Student: The target is the DUF1801 domain-containing protein from Rasiella rasia, with this sequence: MNPAEQYILEKPEPFRSMLLEVQVYIEQTLPDFDLLYKWRLPIYYSEDCPICYLNVTKGYLDVCFWARTAFNVHLDVLIAEKRKFVKSLRYYKPEDIDGKILIECLEEAYRTKTKGFTAG
The binder is a 72-residue minibinder, and its starting sequence is: MLKKKKILKFFEKQFSGFKDPKRPAKRAYNYYKYLRKKGLSPKEAFKKVANEYGSLLDKKEVKKVIKELKKQ

In silico complex, binder last:
């Protein structure tokens, strides 16, 4: 089993179900992808460009996008905190998952992708 | 009655409203297989996977598959 898959399947509910749903949106949206495991987190790459990573912390699931300079959708909803190159959709419960917003963020991250983590 | 390909096709059909249903369907099926290797029966494994993808599935269709798996 891929370590990224193991990370997801080992999470307690409701986060395991939320992760599975988010994966459906990611995998149906990206034209191509590789699911890798780096820094102990699942990371989606497309064409060797990092797109997003999935992080379950205490109390929520973060879908974290590499939001490069040209990334310009849903900035009012995306959470940056102290992160310079990463913005996230934060889901506390299954009902928080807005598939339309998630798909649009994925499409934007894909459109603006670069091969670096900081080249933004 | 339900063999590996029918469970995979069930998820493909449930995800048919998406641009590429085959990729997430394969992942759901791989989760089903993982649970089978852990010792869950076909019904138990399918029910768990379907429950956890629940918001994306037609609950009536899920119940039909569960009933078919009970006949075995």
């Amino acid at each position: 089993m891929n370590p990224a898959e193991q990370y997801i399947l080992e999470k307690p509910e409701p986060f395991r179900s939320m992760l599975l749903e988010v994966q459906v949106y990611i995998e149906q949206t990206l034209p191509d992808f590789d699911l890798l495991y780096k820094w102990r987190l699942p990371i989606y790459y497309s064409e060797d460009c990092p797109i997003c990573y999935l992080n379950v912390t205490k109390g929520y699931l973060d879908v974290c996008f590499w939001a490069r300079t040209a990334f310009n959708v849903h900035l009012d909803v995306l959470i940056a905190e102290k992160r310079k190159f990463v913005k996230s959709l934060r889901y506390y419960k299954p009902e928080d998952i807005d598939g339309k917003i998630l798909i649009e963020c994925l499409e934007e991250a894909y459109r603006t992708k670069t091969k670096g983590f900081t080249a933004g | 009655m339900l063999k590996k390909k029918k469970i995979l096709k069930f998820f493909e059909k449930q995800f048919s409203g998406f641009k590429d249903p085959k990729r997430p369907a394969k992942r759901a099926y791989n989760y089903y297989k993982y649970l089978r290797k852990k010792g869950l029966s076909p019904k138990e494994a399918f029910k768990k996977v379907a429950n956890e993808y629940g918001s994306l599935l037609d609950k009536k269709e899920v119940k039909k598959v569960i009933k078919e798996l009970k006949k075995q």
Where on the target does it sit?

Tutor: Mostly on target helices, along a greasy strip of Leu9, Leu20 and Val24. Acidic residues surround it (Glu5, Glu13, Glu21, Glu27), with Arg16 on one side and a loop holding Pro31 and Phe33 at one end. The binder covers this with a loop around Phe18 and its second and third helices. Every effect on binding discussed here comes from a computed interface score, not a laboratory measurement, and the structures are modelled too.

Student: Trial 1 puts tyrosine in place of Arg27 and phenylalanine in place of Tyr34, both on the binder's second helix. Arg27 forms salt bridges with the target's Glu5 and Glu27 and lies against Gln23; Tyr34 rests on Met1 and Leu9. Which direction does the predicted affinity move?

Tutor: Downward, by a large margin, so the parent sequence stays. The model no longer settles on a dependable arrangement, so no new contacts can be read. Tyrosine cannot replace arginine's salt bridges, but the pair doesn't show which substitution does the damage.

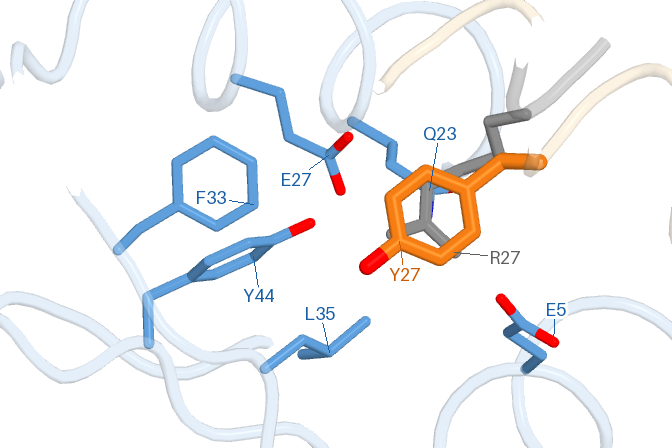
Tyrosine in place of Arg27, near target residues Glu5, Gln23 and Glu27, with the old side chain gray, the new one orange and the target's residues blue. These views use one predicted model apiece and draw its polar contacts as dashes; only those that persist from model to model count as bonds in the text.

Student: Trial 2 puts leucine in place of Phe18, in the loop before helix 2. The phenylalanine packs against Val24, Tyr25 and Gln28. Does predicted binding survive intact?

Tutor: Yes, and it improves greatly; this is the new parent sequence. Leu18 touches only Gln28, and some packing on Val24 by neighbouring binder residues disappears. In exchange, Asp20's backbone gains a hydrogen bond to Gln28, and Arg23 now packs on Glu27. Perhaps the smaller greasy side chain lets the loop settle better.

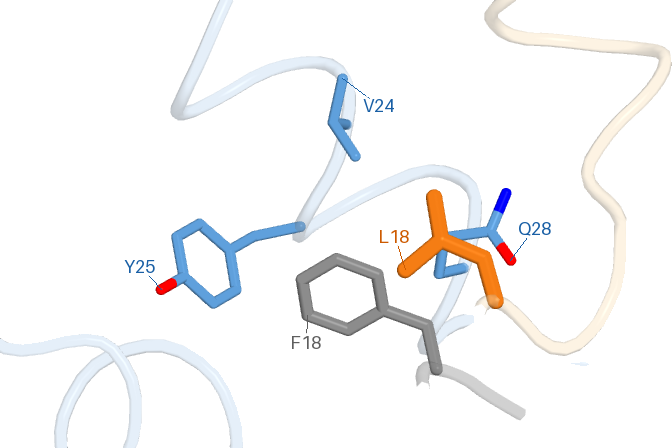
Leucine in place of Phe18, beside target residues Val24, Tyr25 and Gln28.

Student: Trial 3 puts glutamine in place of Pro24 and lysine in place of Arg27. Pro24 only grazes Val24 and Gln28, while Arg27 still holds Glu5 and Glu27. Is this pair neutral as far as predicted binding goes?

Tutor: No, it's strongly detrimental, and the parent sequence stays. Again the modelled pose is unreliable. Lysine keeps arginine's positive charge, so lost charge is not an obvious explanation, and the two substitutions can't be separated.

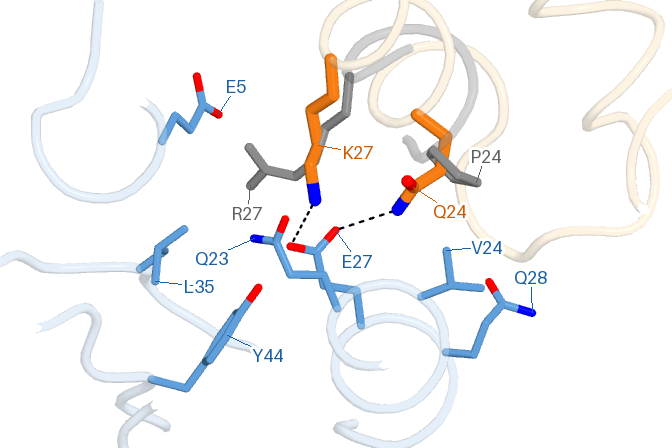
Lysine in place of Arg27 and glutamine in place of Pro24, near target residues Glu5, Val24, Glu27 and Gln28.

Student: Trial 4 puts asparagine in place of Arg27 and serine in place of Glu52, on helix 3. Glu52 has a salt bridge with Arg16 but also sits near Glu13, which carries the same charge. Should this pair go into the affinity-maturation round?

Tutor: Yes; it is predicted to boost binding, and it becomes the parent sequence. Asn27 hydrogen-bonds to Glu27. Ser52 hydrogen-bonds to Glu13 and Arg16, and its backbone bonds to Ser17. Removing the repulsion between Glu52 and Glu13 may help, though the gain belongs to the pair.

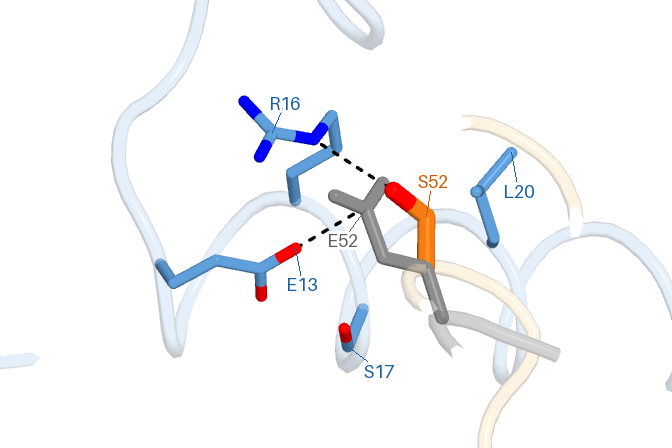
Serine in place of Glu52, near target residues Glu13, Arg16 and Ser17.

Student: Trial 5 puts phenylalanine in place of Pro24, which still makes only slight contact with Val24 and Gln28. Is that harmful or helpful to the modelled complex?

Tutor: Harmful, and severely so; the parent sequence stays. Phe24 does pack on Val24 and Glu27, and Lys19 picks up contacts with Gln28 and Leu30. But Asp20's backbone bond to Gln28, Asn27's bond to Glu27 and Tyr31's packing on Leu20 all vanish. The bulky ring probably disturbs its neighbours.

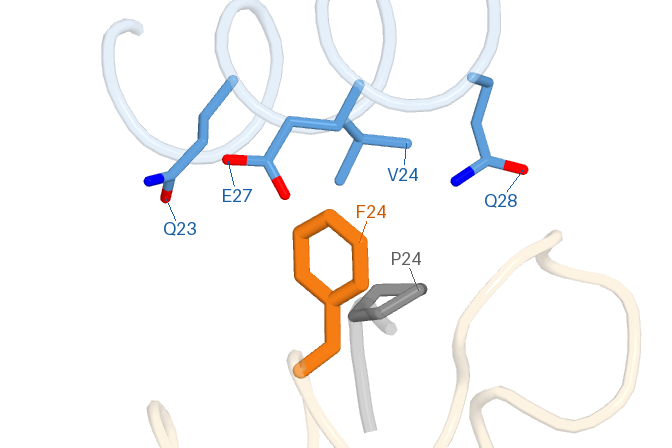
Phenylalanine in place of Pro24, near target residues Val24, Glu27 and Gln28.

Student: Trial 6 puts glutamate in place of Asp20, whose backbone hydrogen-bonds to Gln28. The charge is the same and the side chain slightly longer. Which way does predicted affinity go?

Tutor: Sharply downward, so the parent sequence stays. Yet the backbone bond to Gln28 persists, and Arg23 even gains a salt bridge with Glu27. The contacts don't explain the loss.

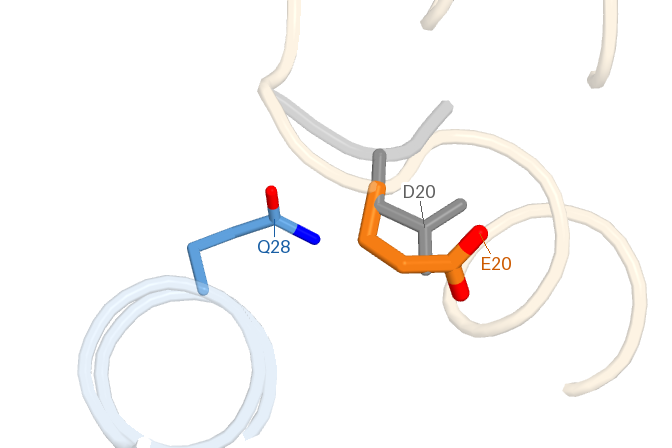
Glutamate in place of Asp20, beside target residue Gln28.

Student: Trial 7 tries serine in place of Asp20 instead, removing the charge. Does predicted binding survive that?

Tutor: No, it weakens greatly, and the parent sequence stays. The backbone bond to Gln28 is again kept, and Asn30 gains a hydrogen bond to Glu5. As with glutamate, the visible contacts give no reason.

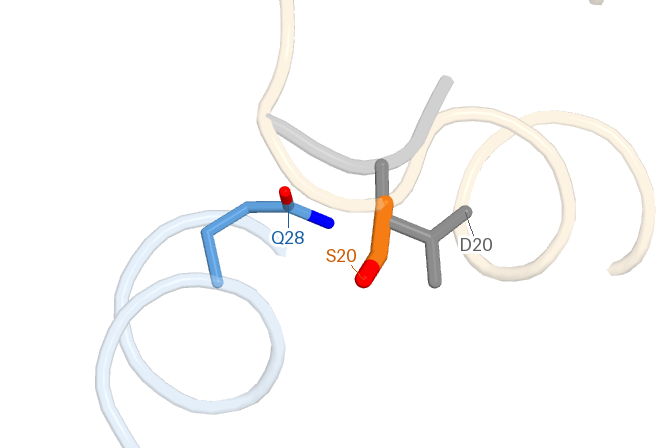
Serine in place of Asp20, beside target residue Gln28.

Student: Trial 8 puts lysine in place of both Arg23 and Asn27. Arg23 packs on Glu27 and Phe33; Asn27 hydrogen-bonds to Glu27. Is the pair neutral for predicted binding?

Tutor: No, it's heavily detrimental; the parent sequence stays. Lys27 forms salt bridges with Glu5 and Glu27, but Lys23 touches only Phe33, and Tyr34 loses its packing on Leu9. Which lysine matters is unclear from this trial alone.

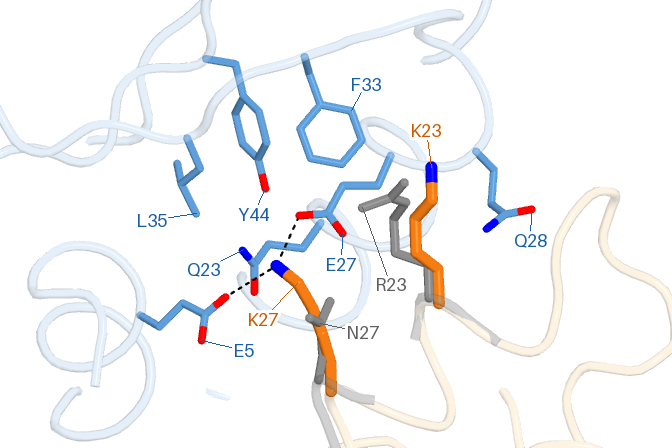
Lysine in place of Asn27 and of Arg23, near target residues Glu5, Glu27 and Phe33.

Student: Trial 9 puts aspartate in place of Leu18, which packs on Gln28. Should it go into the affinity-maturation round?

Tutor: No; it is predicted to undermine binding badly, and the parent sequence stays. No trustworthy pose emerges. A charged side chain is likely a poor substitute where both phenylalanine and leucine, two greasy residues, give a readable interface.

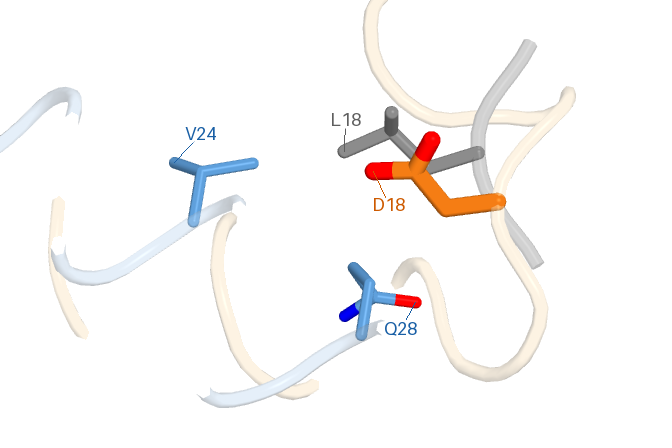
Aspartate in place of Leu18, near target residues Val24 and Gln28.

Student: Trial 10 puts lysine in place of Asn27 alone, giving up the hydrogen bond to Glu27. Harmful or helpful to the predicted complex?

Tutor: Harmful, by a large margin, so the parent sequence stays. This isolates one half of trial 8: Lys27 is enough to cause a large predicted loss. It still makes salt bridges with Glu5 and Glu27, while Tyr34 again loses Leu9. The new charge pairs evidently don't compensate, and the contacts don't fully say why.

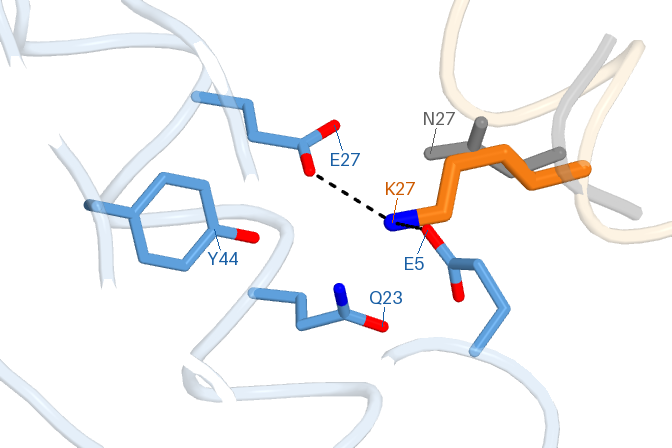
Lysine in place of Asn27, near target residues Glu5, Gln23 and Glu27.

Student: Trial 11 puts glutamine in place of Tyr31 and histidine in place of Ser52. Tyr31 packs on Leu9 and Leu20; Ser52 bonds to Glu13, Arg16 and Ser17. Which direction does predicted affinity move?

Tutor: Far downward; the parent sequence stays. The model offers no reliable pose. Glutamine is a less greasy partner for the two leucines, but histidine could equally be responsible.

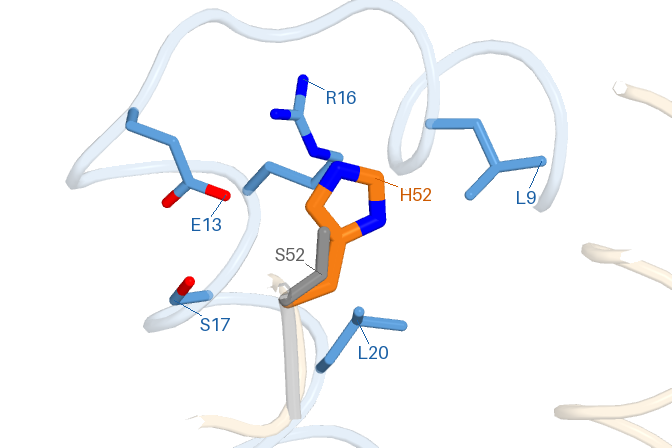
Histidine in place of Ser52, laid onto the earlier design's pose near target residues Glu13, Arg16 and Ser17.

Student: Trial 12 changes Ser52 alone, to leucine. Does predicted binding survive intact?

Tutor: No, it weakens greatly, and the parent sequence stays. The pose is again unreliable. Leucine's side chain cannot form the hydrogen bonds serine offers to Glu13 and Arg16, which is a plausible reason.

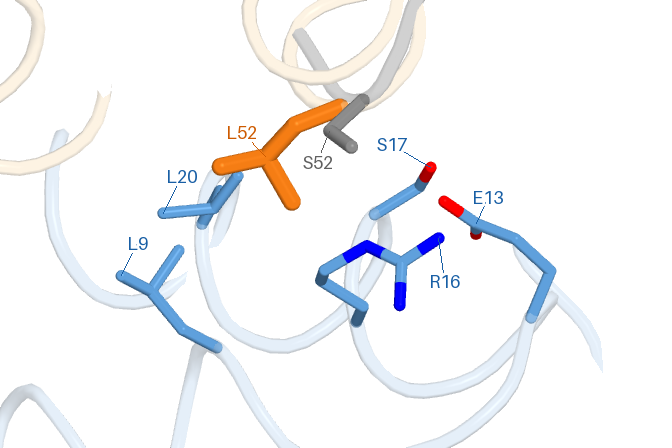
Leucine in place of Ser52, laid onto the earlier design's pose near target residues Glu13, Arg16 and Ser17.

Student: Trial 13 puts phenylalanine in place of Leu56, on helix 3, which makes only light contact with Glu21 and Val24. Is it neutral for predicted binding?

Tutor: No, it's beneficial, and it becomes the parent sequence. Phe56 packs on Glu21, Val24 and Tyr25, probably because the larger ring covers more surface. Arg23 also gains a salt bridge with Glu27, and Asn30 a hydrogen bond to Glu5.

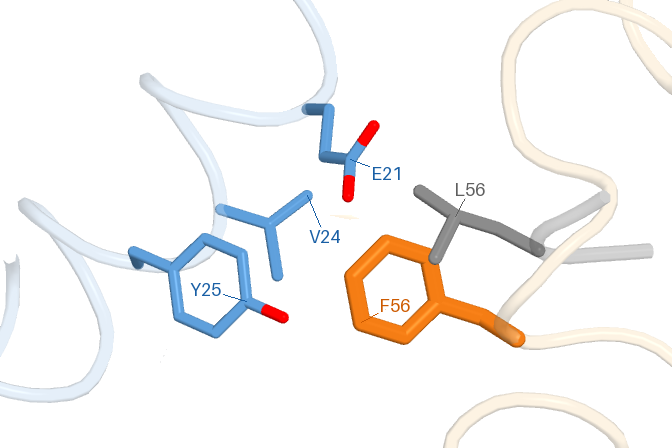
Phenylalanine in place of Leu56, beside target residues Glu21, Val24 and Tyr25.

Student: Trial 14 puts glutamate in place of Tyr31 and lysine in place of Ser55. Tyr31 packs on Leu9, Arg16 and Leu20 and hydrogen-bonds to Arg16; Ser55 just brushes Glu21. Should the pair enter the affinity-maturation round?

Tutor: Optional; predicted binding is about the same, so the parent sequence stays. Glu31 forms a salt bridge with Arg16 but sits near like-charged Glu13. Lys55 pairs with Glu21, while Asn27 and Asn30 lose their hydrogen bonds. Gains and losses may cancel.

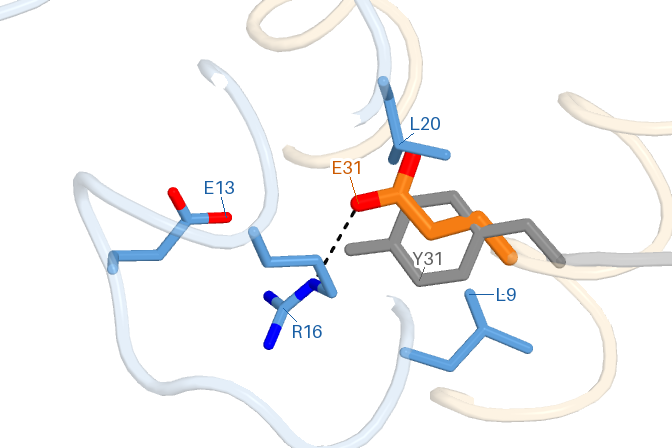
Glutamate in place of Tyr31, near target residues Leu9, Glu13, Arg16 and Leu20.

Student: Trial 15 puts phenylalanine in place of Tyr53 and tryptophan in place of Phe56. Tyr53 packs on Leu20 and Val24; Phe56 on Glu21, Val24 and Tyr25. Harmful or helpful?

Tutor: Neither; the prediction is roughly neutral, and the parent sequence stays. Both new side chains touch the same target residues as the old ones, likely because aromatic rings replace aromatic rings.

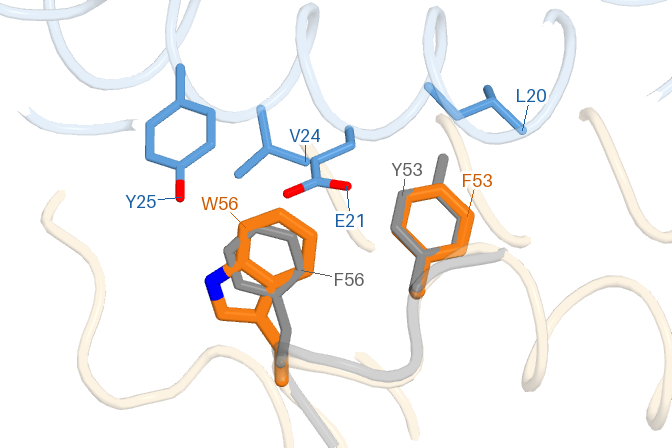
Tryptophan in place of Phe56 and phenylalanine in place of Tyr53, near target residues Leu20, Glu21, Val24 and Tyr25.

Student: Trial 16 puts glutamate in place of Lys48, which has no steady contact with the target. Which way does predicted affinity move?

Tutor: Nowhere much; it stays about level, and so does the parent sequence. Glu48 gains a salt bridge with Arg16 but also approaches Glu13, and Asn30 loses its bond to Glu5. The attraction and repulsion may offset each other.

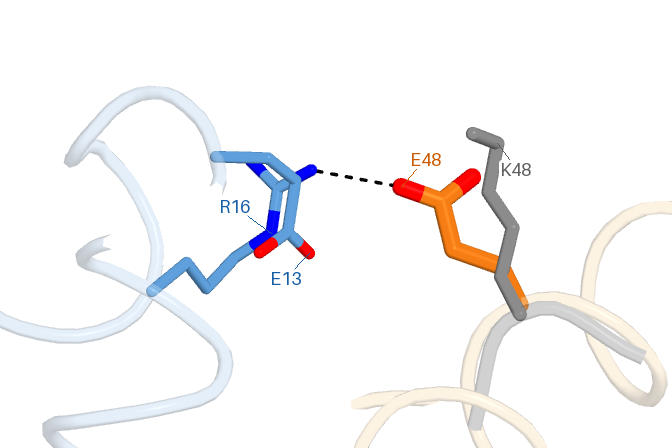
Glutamate in place of Lys48, near target residues Glu13 and Arg16.

Student: Trial 17 puts tryptophan in place of Arg23 and tyrosine in place of Asn30. Arg23 packs on Phe33 and has a salt bridge with Glu27; Asn30 hydrogen-bonds to Glu5. Does predicted binding survive?

Tutor: No, it weakens clearly, and the parent sequence stays. Trp23 keeps Phe33 but loses Glu27, and Tyr30 only skims Glu5 and Leu9. Losing polar partners for two acidic residues may contribute, though the shares can't be split.

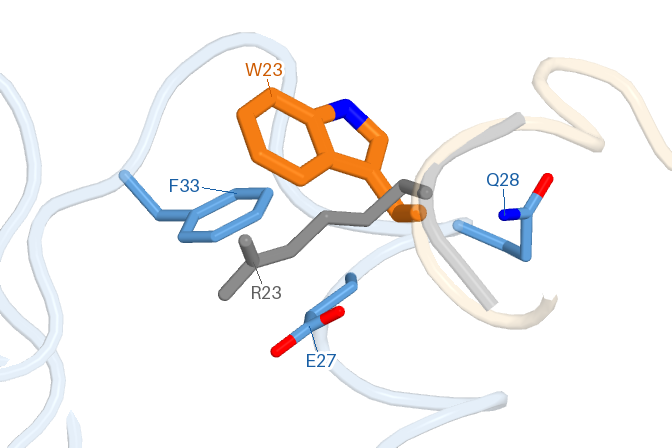
Tryptophan in place of Arg23, near target residues Glu27, Gln28 and Phe33.

Student: Trial 18 puts valine in place of Asn30 and leucine in place of Tyr31. Asn30 bonds to Glu5; Tyr31 packs on Leu9, Arg16 and Leu20. Is this pair neutral?

Tutor: Yes, about neutral by prediction, so the parent sequence stays. Val30 lightly meets Met1 and Leu9, and Leu31 still packs on Leu9 and Arg16. That retained greasy contact may offset the lost hydrogen bonds.

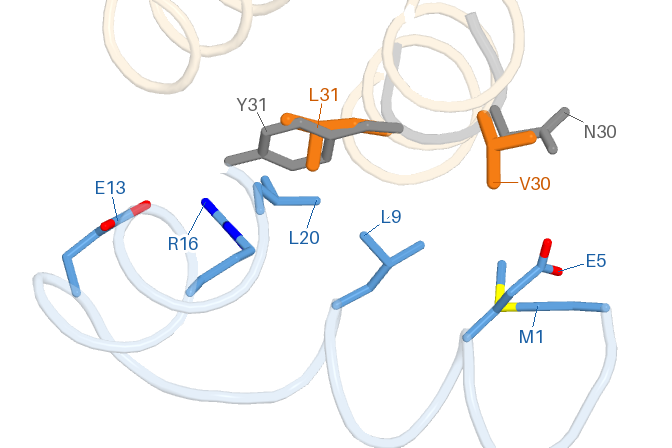
Leucine in place of Tyr31 and valine in place of Asn30, near target residues Met1, Glu5, Leu9 and Arg16.

Student: So which design finishes best?

Tutor: The one from trial 13, carrying Leu18, Asn27, Ser52 and Phe56. It is predicted to bind far better than the start, with a confidently modelled interface. Its sequence is: MLKKKKILKFFEKQFSGLKDPKRPAKNAYNYYKYLRKKGLSPKEAFKKVANSYGSFLDKKEVKKVIKELKKQ

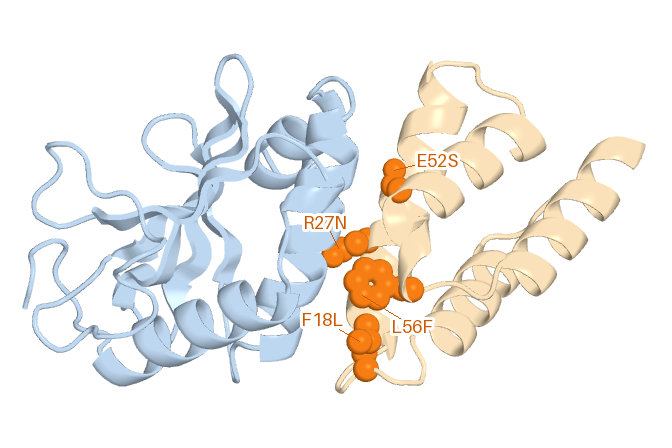
The whole final complex, with the target pale blue, the binder pale orange, and the side chains that differ from the start as orange spheres.

Student: What does this target want from a binder?

Tutor: On the greasy strip, the predictions favor aromatic rings at 53 and 56: phenylalanine beats leucine at 56, and the paired swap to Phe53 and Trp56 holds level. In the loop they favor leucine at 18 over phenylalanine, and disfavor aspartate. Asp20 is best kept, since both single replacements fare far worse for reasons the contacts don't reveal.

Student: And the polar positions?

Tutor: At 27, asparagine facing Glu27 is favored, though its gain arrives alongside Ser52; lysine there is costly on its own, despite its salt bridges. At 52, small, polar serine suits Glu13, Arg16 and Ser17, while leucine is costly. Arg23 looks worth keeping beside Glu27 and Phe33, but its replacements were only tried in pairs.

Student: Where is there freedom, and what should be avoided?

Tutor: Position 48 tolerates either charge. Positions 30, 31 and 55 accept some paired changes, but other pairs involving 30 or 31 lose, so that freedom is tentative. Avoid a bulky ring at 24, and don't assume that an added salt bridge means better predicted binding.